The surface this nanobody covers is a largely hydrophobic stretch of beta sheet, with an adjoining loop and part of a helix, on an MPN domain-containing protein from Sphingomonas. All the structures and binding outcomes here come from computation, and none has been measured.

The target sequence: MVAVAYLDPNRRLLGMRHVAGGRDQVAVSIRRIAADALTFDAVGVVMAHNHPSGDATPSARDLAFTRALAAGLRTLEVVLLDHLVIAGERVTSLRAMGVV

The starting nanobody: EVQLVESGGGVVQPGGSLRLSCAASGFTFSKNVMYWYRQAAGIERELIASILPFGLASYVDSVKGRFTISRDNSENTMYLQMNSLRAEDTGLYYCASNPPENGVMLAGKIDYWGQGTLVTVSS

Predicted complex (target, then binder):
């Protein structure tokens, strides 16, 4: 499950997209996130996804996607504020890891 | 079929604290944004706090630092901890949500409201 939240300059929610899929996948496209950000007139984005396995460790694919997303959004003057990996009660913040 | 039930309102002195609860049913609570609104007499309902499914909270300036929104997805319950209460915090407090069935939700388009719980802050 992937959720993408779109935020205004005061960090208030403008809208959110859920991507159904059941598994941790890279199928969520940067193009779609960028289009949503422009449609919502967002300046910030928070992304979250869960690992059903219970392991909140980001994969190499998670890291690469996050870096590409942050760079792409930056060219649109949109900030990727964080990417959260959720496994049960455990949460890993990629911002805290220095990836964002 | 969606139900939002607030509780925890009451009368309290200025500077006091209250904790409000909102029990939710009829939708997938853990996937949806939850909101607290309040309404003072003669005024339209105003958004005061929101909380995303993964716990990120947002507040209006008048309550920042005094109020804390939280959620327990395992109990389908949202909370509002209100500290340092002031007379101007008096009003009806509403739990709200806007769960879409698929895809995209727009903030500010509230589909479901609770009945409200009354908070009175008086000397």
């Amino acid at each position: 499950m992937v959720a993408v939240a779109y935020l205004d300059p005061n960090r208030r929610l403008l809208g959110m997209r859920h991507v159904a899929g059941g598994r941790d996948q890279v199928a969520v496209s940067i193009r779609r996130i960028a289009a949503d950000a422009l449609t919502f007139d967002a300046v910030g984005v928070v992304m979250a996804h869960n690992h059903p396995s219970g392991d909140a460790t980001p994969s190499a694919r998670d890291l690469a996607f996050t870096r590409a997303l942050a760079a792409g959004l930056r060219t649109l003057e949109v900030v990727l504020l964080d990417h959260l990996v959720i496994a049960g009660e455990r949460v890993t913040s990629l911002r805290a890891m220095g990836v964002v | 079929e969606v139900q939002l039930v607030e509780s925890g309102g009451g009368v309290v002195q200025p500077g006091g604290s209250l904790r409000l609860s909102c029990a939710a049913s009829g939708f997938t609570f853990s996937k949806n944004v939850m909101y607290w609104y309040r309404q003072a007499a003669g005024i339209e309902r105003e958004l005061i706090a929101s909380i995303l499914p993964f716990g990120l909270a947002s507040y209006v300036d008048s309550v920042k630092g005094r109020f804390t929104i939280s959620r327990d997805n395992s109990e389908n319950t949202m909370y509002l901890q209100m500290n340092s209460l002031r007379a101007e915090d008096t009003g009806l407090y509403y739990c709200a949500s806007n769960p879409p069935e698929n895809g995209v939700m727009l903030a500010g388009k509230i589909d479901y409201w609770g009945q409200g719980t009354l908070v009175t802050v008086s000397s």

Numbering runs sequentially along each chain, not by an antibody scheme. In the starting model, the binder's CDR3 lies along a target strand, with G103, M105 and A107 making backbone hydrogen bonds to target H18, M16 and L14, while CDR1 and CDR2 rest against the neighboring surface. Each mutant is built on and compared with the reference, the best design so far, which at first is the starting nanobody.

What does M105Y do to the starting design? The CDR3 methionine lies against target L13 and M16. The mutant is predicted to bind more weakly and is set aside. It has no reliable docked structure, so it is only a guess that the rigid ring fits poorly in this setting.

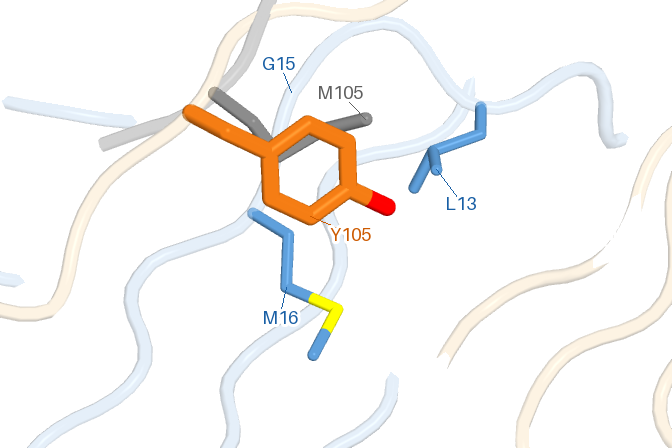
M105Y near target L13, G15 and M16, with the old side chain in gray, the new one in orange and target residues in blue. The close-ups each come from a single predicted structure, whose polar contacts are dashed; the text goes by what most predictions agree on, which may be fewer bonds.

How does G103I+A107L fare? Both CDR3 residues pair with the target's backbone, and the alanine also touches target L13 and L14. Together the swaps are predicted to impair binding. The binder's placement becomes uncertain. Larger side chains may crowd the paired strands, though neither swap can be blamed alone.

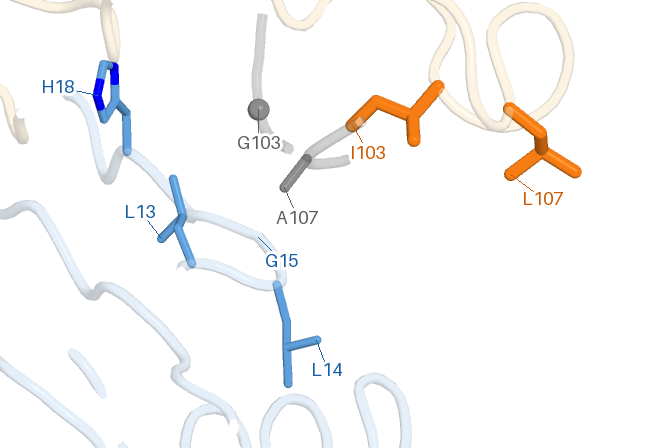
G103I+A107L laid onto the reference pose, beside target L13, L14, G15 and H18.

What about P53I+V104I? P53 in CDR2 contacts target M16, and V104 in CDR3 contacts target R17. Predicted binding is about the same, so the reference stays. I104 still meets target R17, while I53 shifts to target M1 and H18. Binder V33 loses target M16, and binder F54 loses target V46 and L84, so gains and losses may cancel.

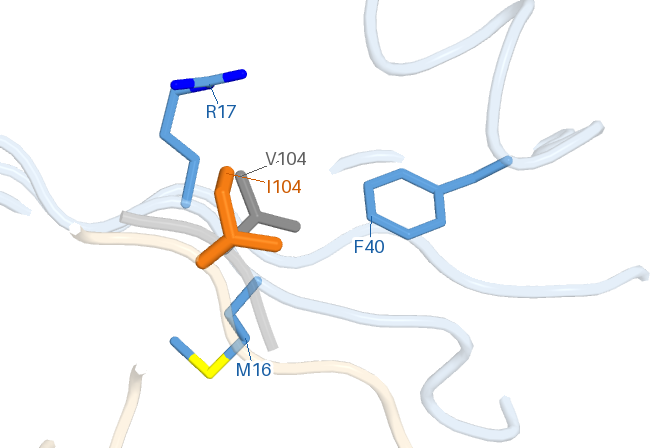
The V104I swap with target M16, R17 and F40.

What happens with F54I? This CDR2 phenylalanine sits in a hydrophobic patch formed by target V46, A48 and L84. The swap is predicted to destabilize the complex and is dropped. No dependable pose emerges, but isoleucine plausibly lacks the reach and flat face needed to cover the patch.

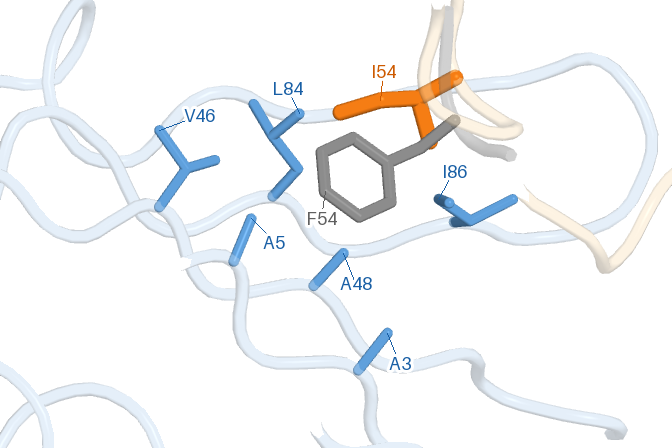
F54I among target A3, A5, V46, A48, L84 and I86.

And F54R+G103H? These replace the same ring and the CDR3 glycine whose backbone bonds to target H18. This mutant is predicted to bind more weakly, and its position on the target is unresolved. A charge in a greasy patch could be responsible, as could a side chain where glycine had none.

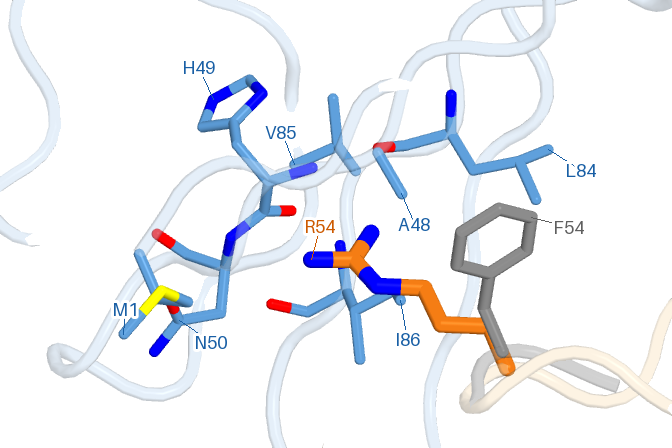
F54R laid onto the reference pose, near target M1, A48, H49, N50, L84 and I86.

What does an added hydroxyl do in F54Y? The position stays aromatic where phenylalanine meets target V46, A48 and L84. The swap is predicted to impair binding, so phenylalanine remains. There are no trustworthy new contacts to inspect, but burying a hydroxyl without a partner would be costly.

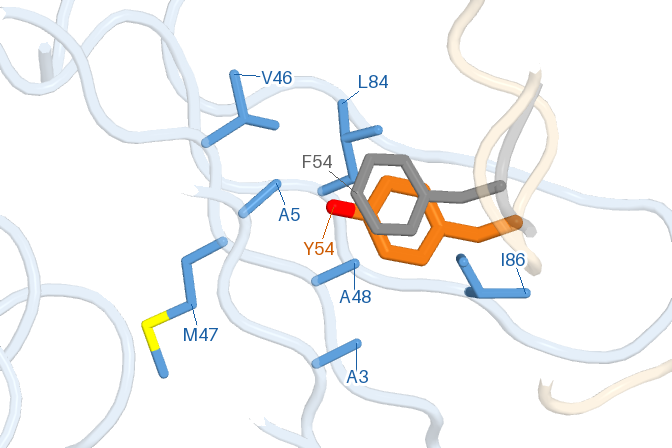
F54Y with target A3, A5, V46, A48, L84 and I86.

How does the interface respond to V33I? The CDR1 valine rests on target L13 and M16, and isoleucine is one carbon larger. The change is predicted to destabilize the complex. The model cannot place this mutant with confidence; perhaps valine already fills the available space.

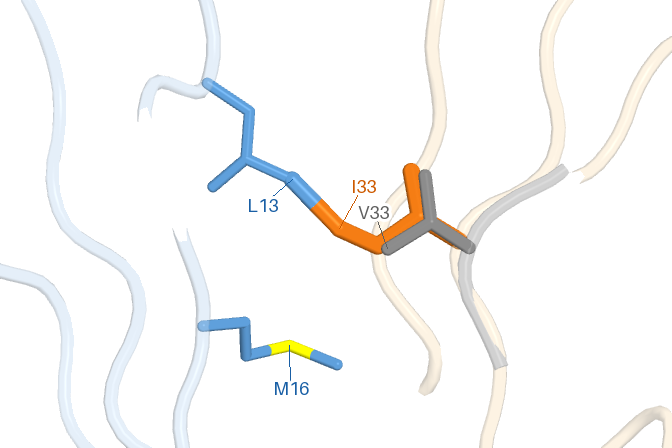
V33I beside target L13 and M16.

What comes of reversing a charge with K31D? This CDR1 lysine touches target M1, and its backbone hydrogen bonds to target H18. Predicted binding hardly moves, and lysine stays. The aspartate lies against target H18, while binder L56 picks up target V46 and binder F54 loses target V46 and L84. The sign of the charge seems to matter little here.

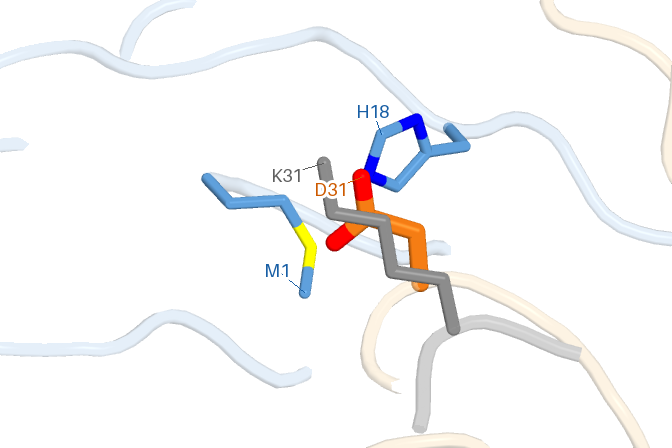
K31D beside target M1 and H18.

What does A107Y do? The small CDR3 alanine tucks against target L13 and L14 at one end of the strand pairing. The mutant is predicted to bind more weakly. Its docking is uncertain, but as with the earlier mutant carrying leucine here, a shortage of room is a reasonable inference.

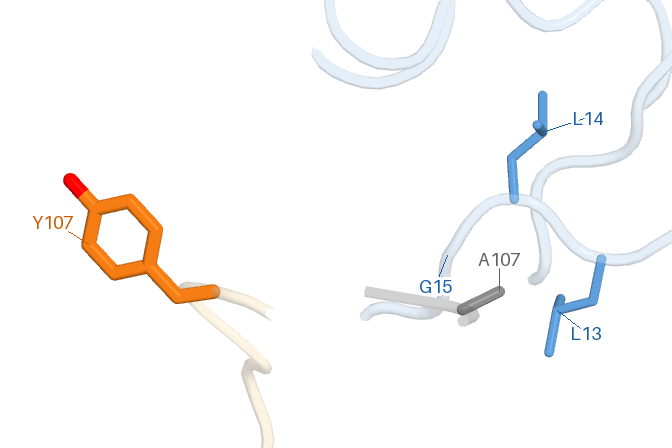
A107Y laid onto the reference pose, with target L13, L14 and G15.

What follows from removing a side chain with Y35G? This CDR1 tyrosine only grazes target L13. The swap is predicted to impair binding and leaves no well-defined pose. So faint a contact does not explain the result, although the ring may support the nanobody's own structure.

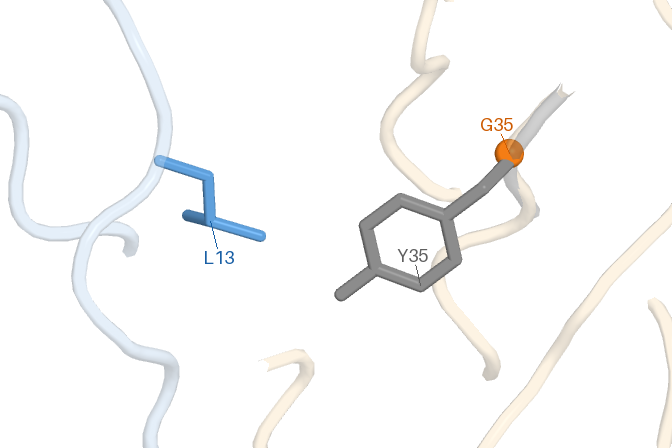
Y35G laid onto the reference pose, near target L13.

How does L106R fare? The CDR3 leucine leans on F40 in the target's helix. The swap is predicted to improve binding, and this mutant becomes the reference. Arginine keeps the contact with target F40, while binder F54 gains target A3 and the side chain of binder M105 leaves target M16. Arginine may suit this spot because it can lie against an aromatic ring and still expose its charge to water.

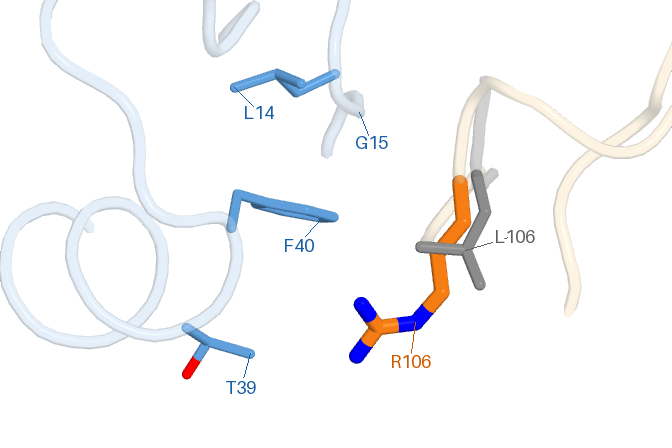
L106R with target L14, G15, T39 and F40.

What about L52I+P99E? L52 in CDR2 now sits against target L13 and M16, whereas P99 in CDR3 has no consistent contact with the target. The mutant is predicted to bind far more tightly, and both swaps enter the reference. I52 keeps the same partners, and E99 still has no lasting one. Elsewhere, binder S58 and V60 gain target R12, and binder V104 gains target F40. Isoleucine's branching might reseat CDR2, or losing proline might relax CDR3, but the two effects cannot be separated.

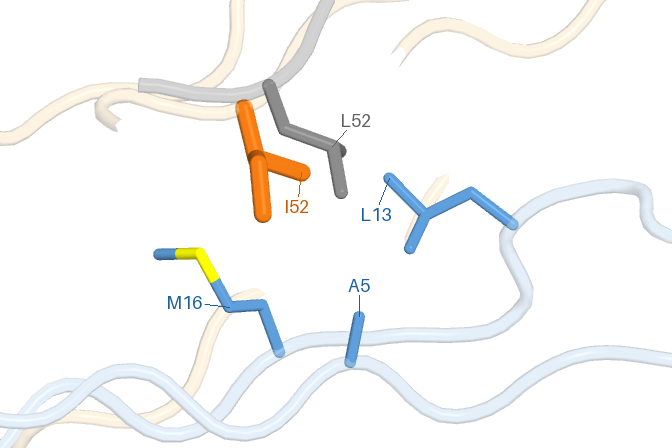
The L52I swap with target A5, L13 and M16.

Does the kind of positive charge matter in R106K? The arginine lies against target F40. Predicted binding is essentially unchanged, and arginine is retained. Lysine makes the same contact, which suggests that either long, positively charged side chain can serve.

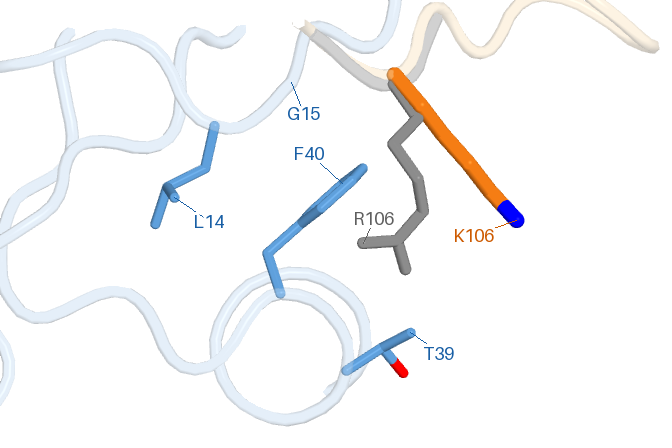
R106K with target L14, G15, T39 and F40.

What is the effect of F54N+N102D? In the current reference, F54 contacts target M1, A3, A48 and I86, while N102 in CDR3 just brushes target R17. The pair is predicted to destabilize the complex greatly and is discarded. N54 keeps target A48 and hydrogen bonds to target N50, but gives up the ring's other partners. D102 remains marginal, and binder S58 trades its contact with target R12 for a hydrogen bond to the backbone of target R11. Lost hydrophobic packing is the likeliest cause, though N102D may contribute.

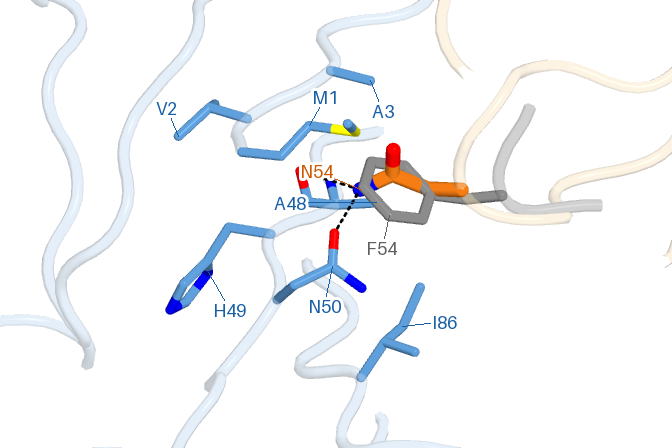
The F54N swap among target M1, A3, A48, H49, N50 and I86.

What does S50N change in the binder's CDR2? The serine is only just within reach of target L13. The mutant is predicted to bind about as well as the reference and is not kept. Asparagine meets target L13 more fully, and binder S58 gains a hydrogen bond to the backbone of target R11, with no evident net benefit.

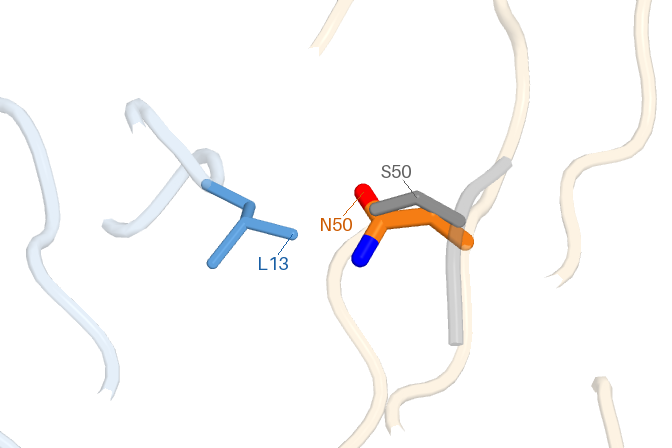
The binder's S50N swap beside target L13.

What does M105Y do in the current reference? Here the methionine keeps its backbone bond to target M16, but no longer packs against target L13 or M16. This time the swap is predicted to stabilize the complex, and it is carried forward. Tyrosine preserves the backbone bond and restores packing with target M16, while binder V33 loses target L13. Since the same swap was unfavorable at the start, the intervening changes may have seated the binder in a way that accommodates a ring.

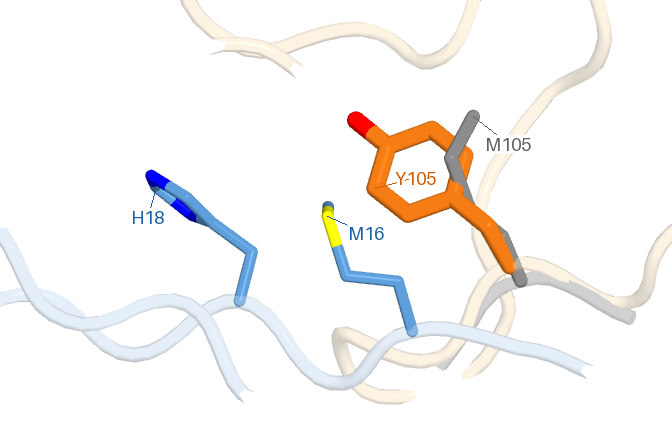
M105Y beside target M16 and H18.

How does Y105L compare? The tyrosine holds target M16 through both backbone bonding and packing. The leucine mutant is predicted to bind more weakly, so tyrosine stays. Leucine makes both kinds of contact too, leaving the difference unexplained, though a broad ring may cover the surface better.

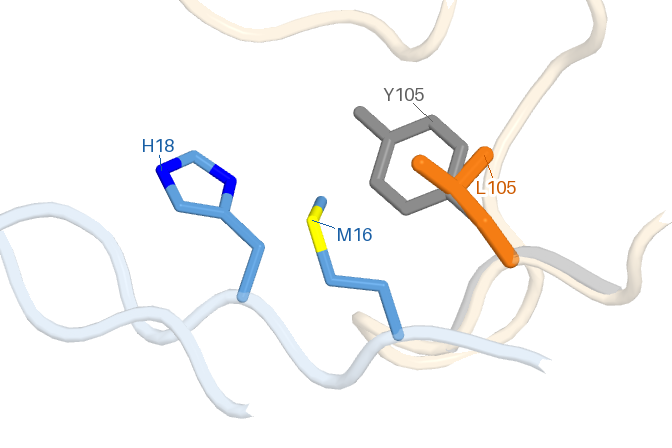
Y105L beside target M16 and H18.

The best design of the series carries L52I+P99E+M105Y+L106R. It has a confidently modelled interface and is predicted to bind far more tightly than the starting nanobody.

Its sequence: EVQLVESGGGVVQPGGSLRLSCAASGFTFSKNVMYWYRQAAGIERELIASIIPFGLASYVDSVKGRFTISRDNSENTMYLQMNSLRAEDTGLYYCASNEPENGVYRAGKIDYWGQGTLVTVSS

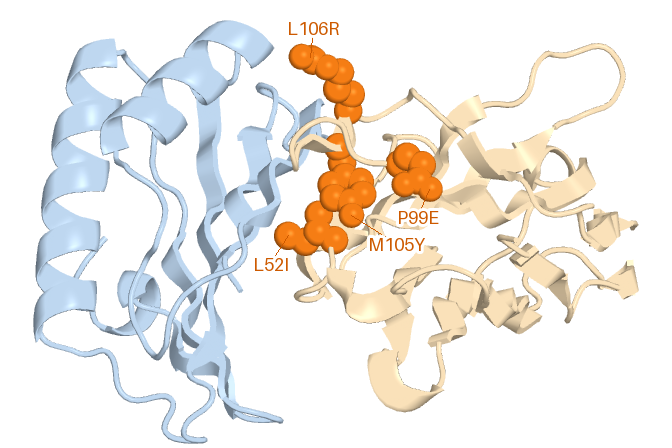
The whole final complex, with the target in pale blue, the binder in pale orange and the side chains that differ from the start as orange spheres.

So what does this target want? The predictions favor a CDR3 that pairs its backbone with target L14, M16 and H18 through binder positions 107, 105 and 103. Alanine suits 107, and glycine is the safer choice at 103, although it was only replaced alongside other swaps. Between them, valine at 104 covers target R17 and F40, and arginine or lysine suits 106, also against target F40. Tyrosine is favored at 105, but only in the design already carrying L52I+P99E+L106R.

Beside that strand, the predictions favor closely fitted hydrophobic side chains: phenylalanine at binder position 54 for the patch around target A3, A48 and I86, valine at 33 against target M16, and isoleucine at 52, tested only with P99E, over target L13 and M16. In the final model, binder S58, V60 and D61 also gather around target R12, with D61 forming a salt bridge. The changes to avoid are smaller or more polar residues at 54, extra bulk at 33 or 107, and stripping away the tyrosine side chain at 35.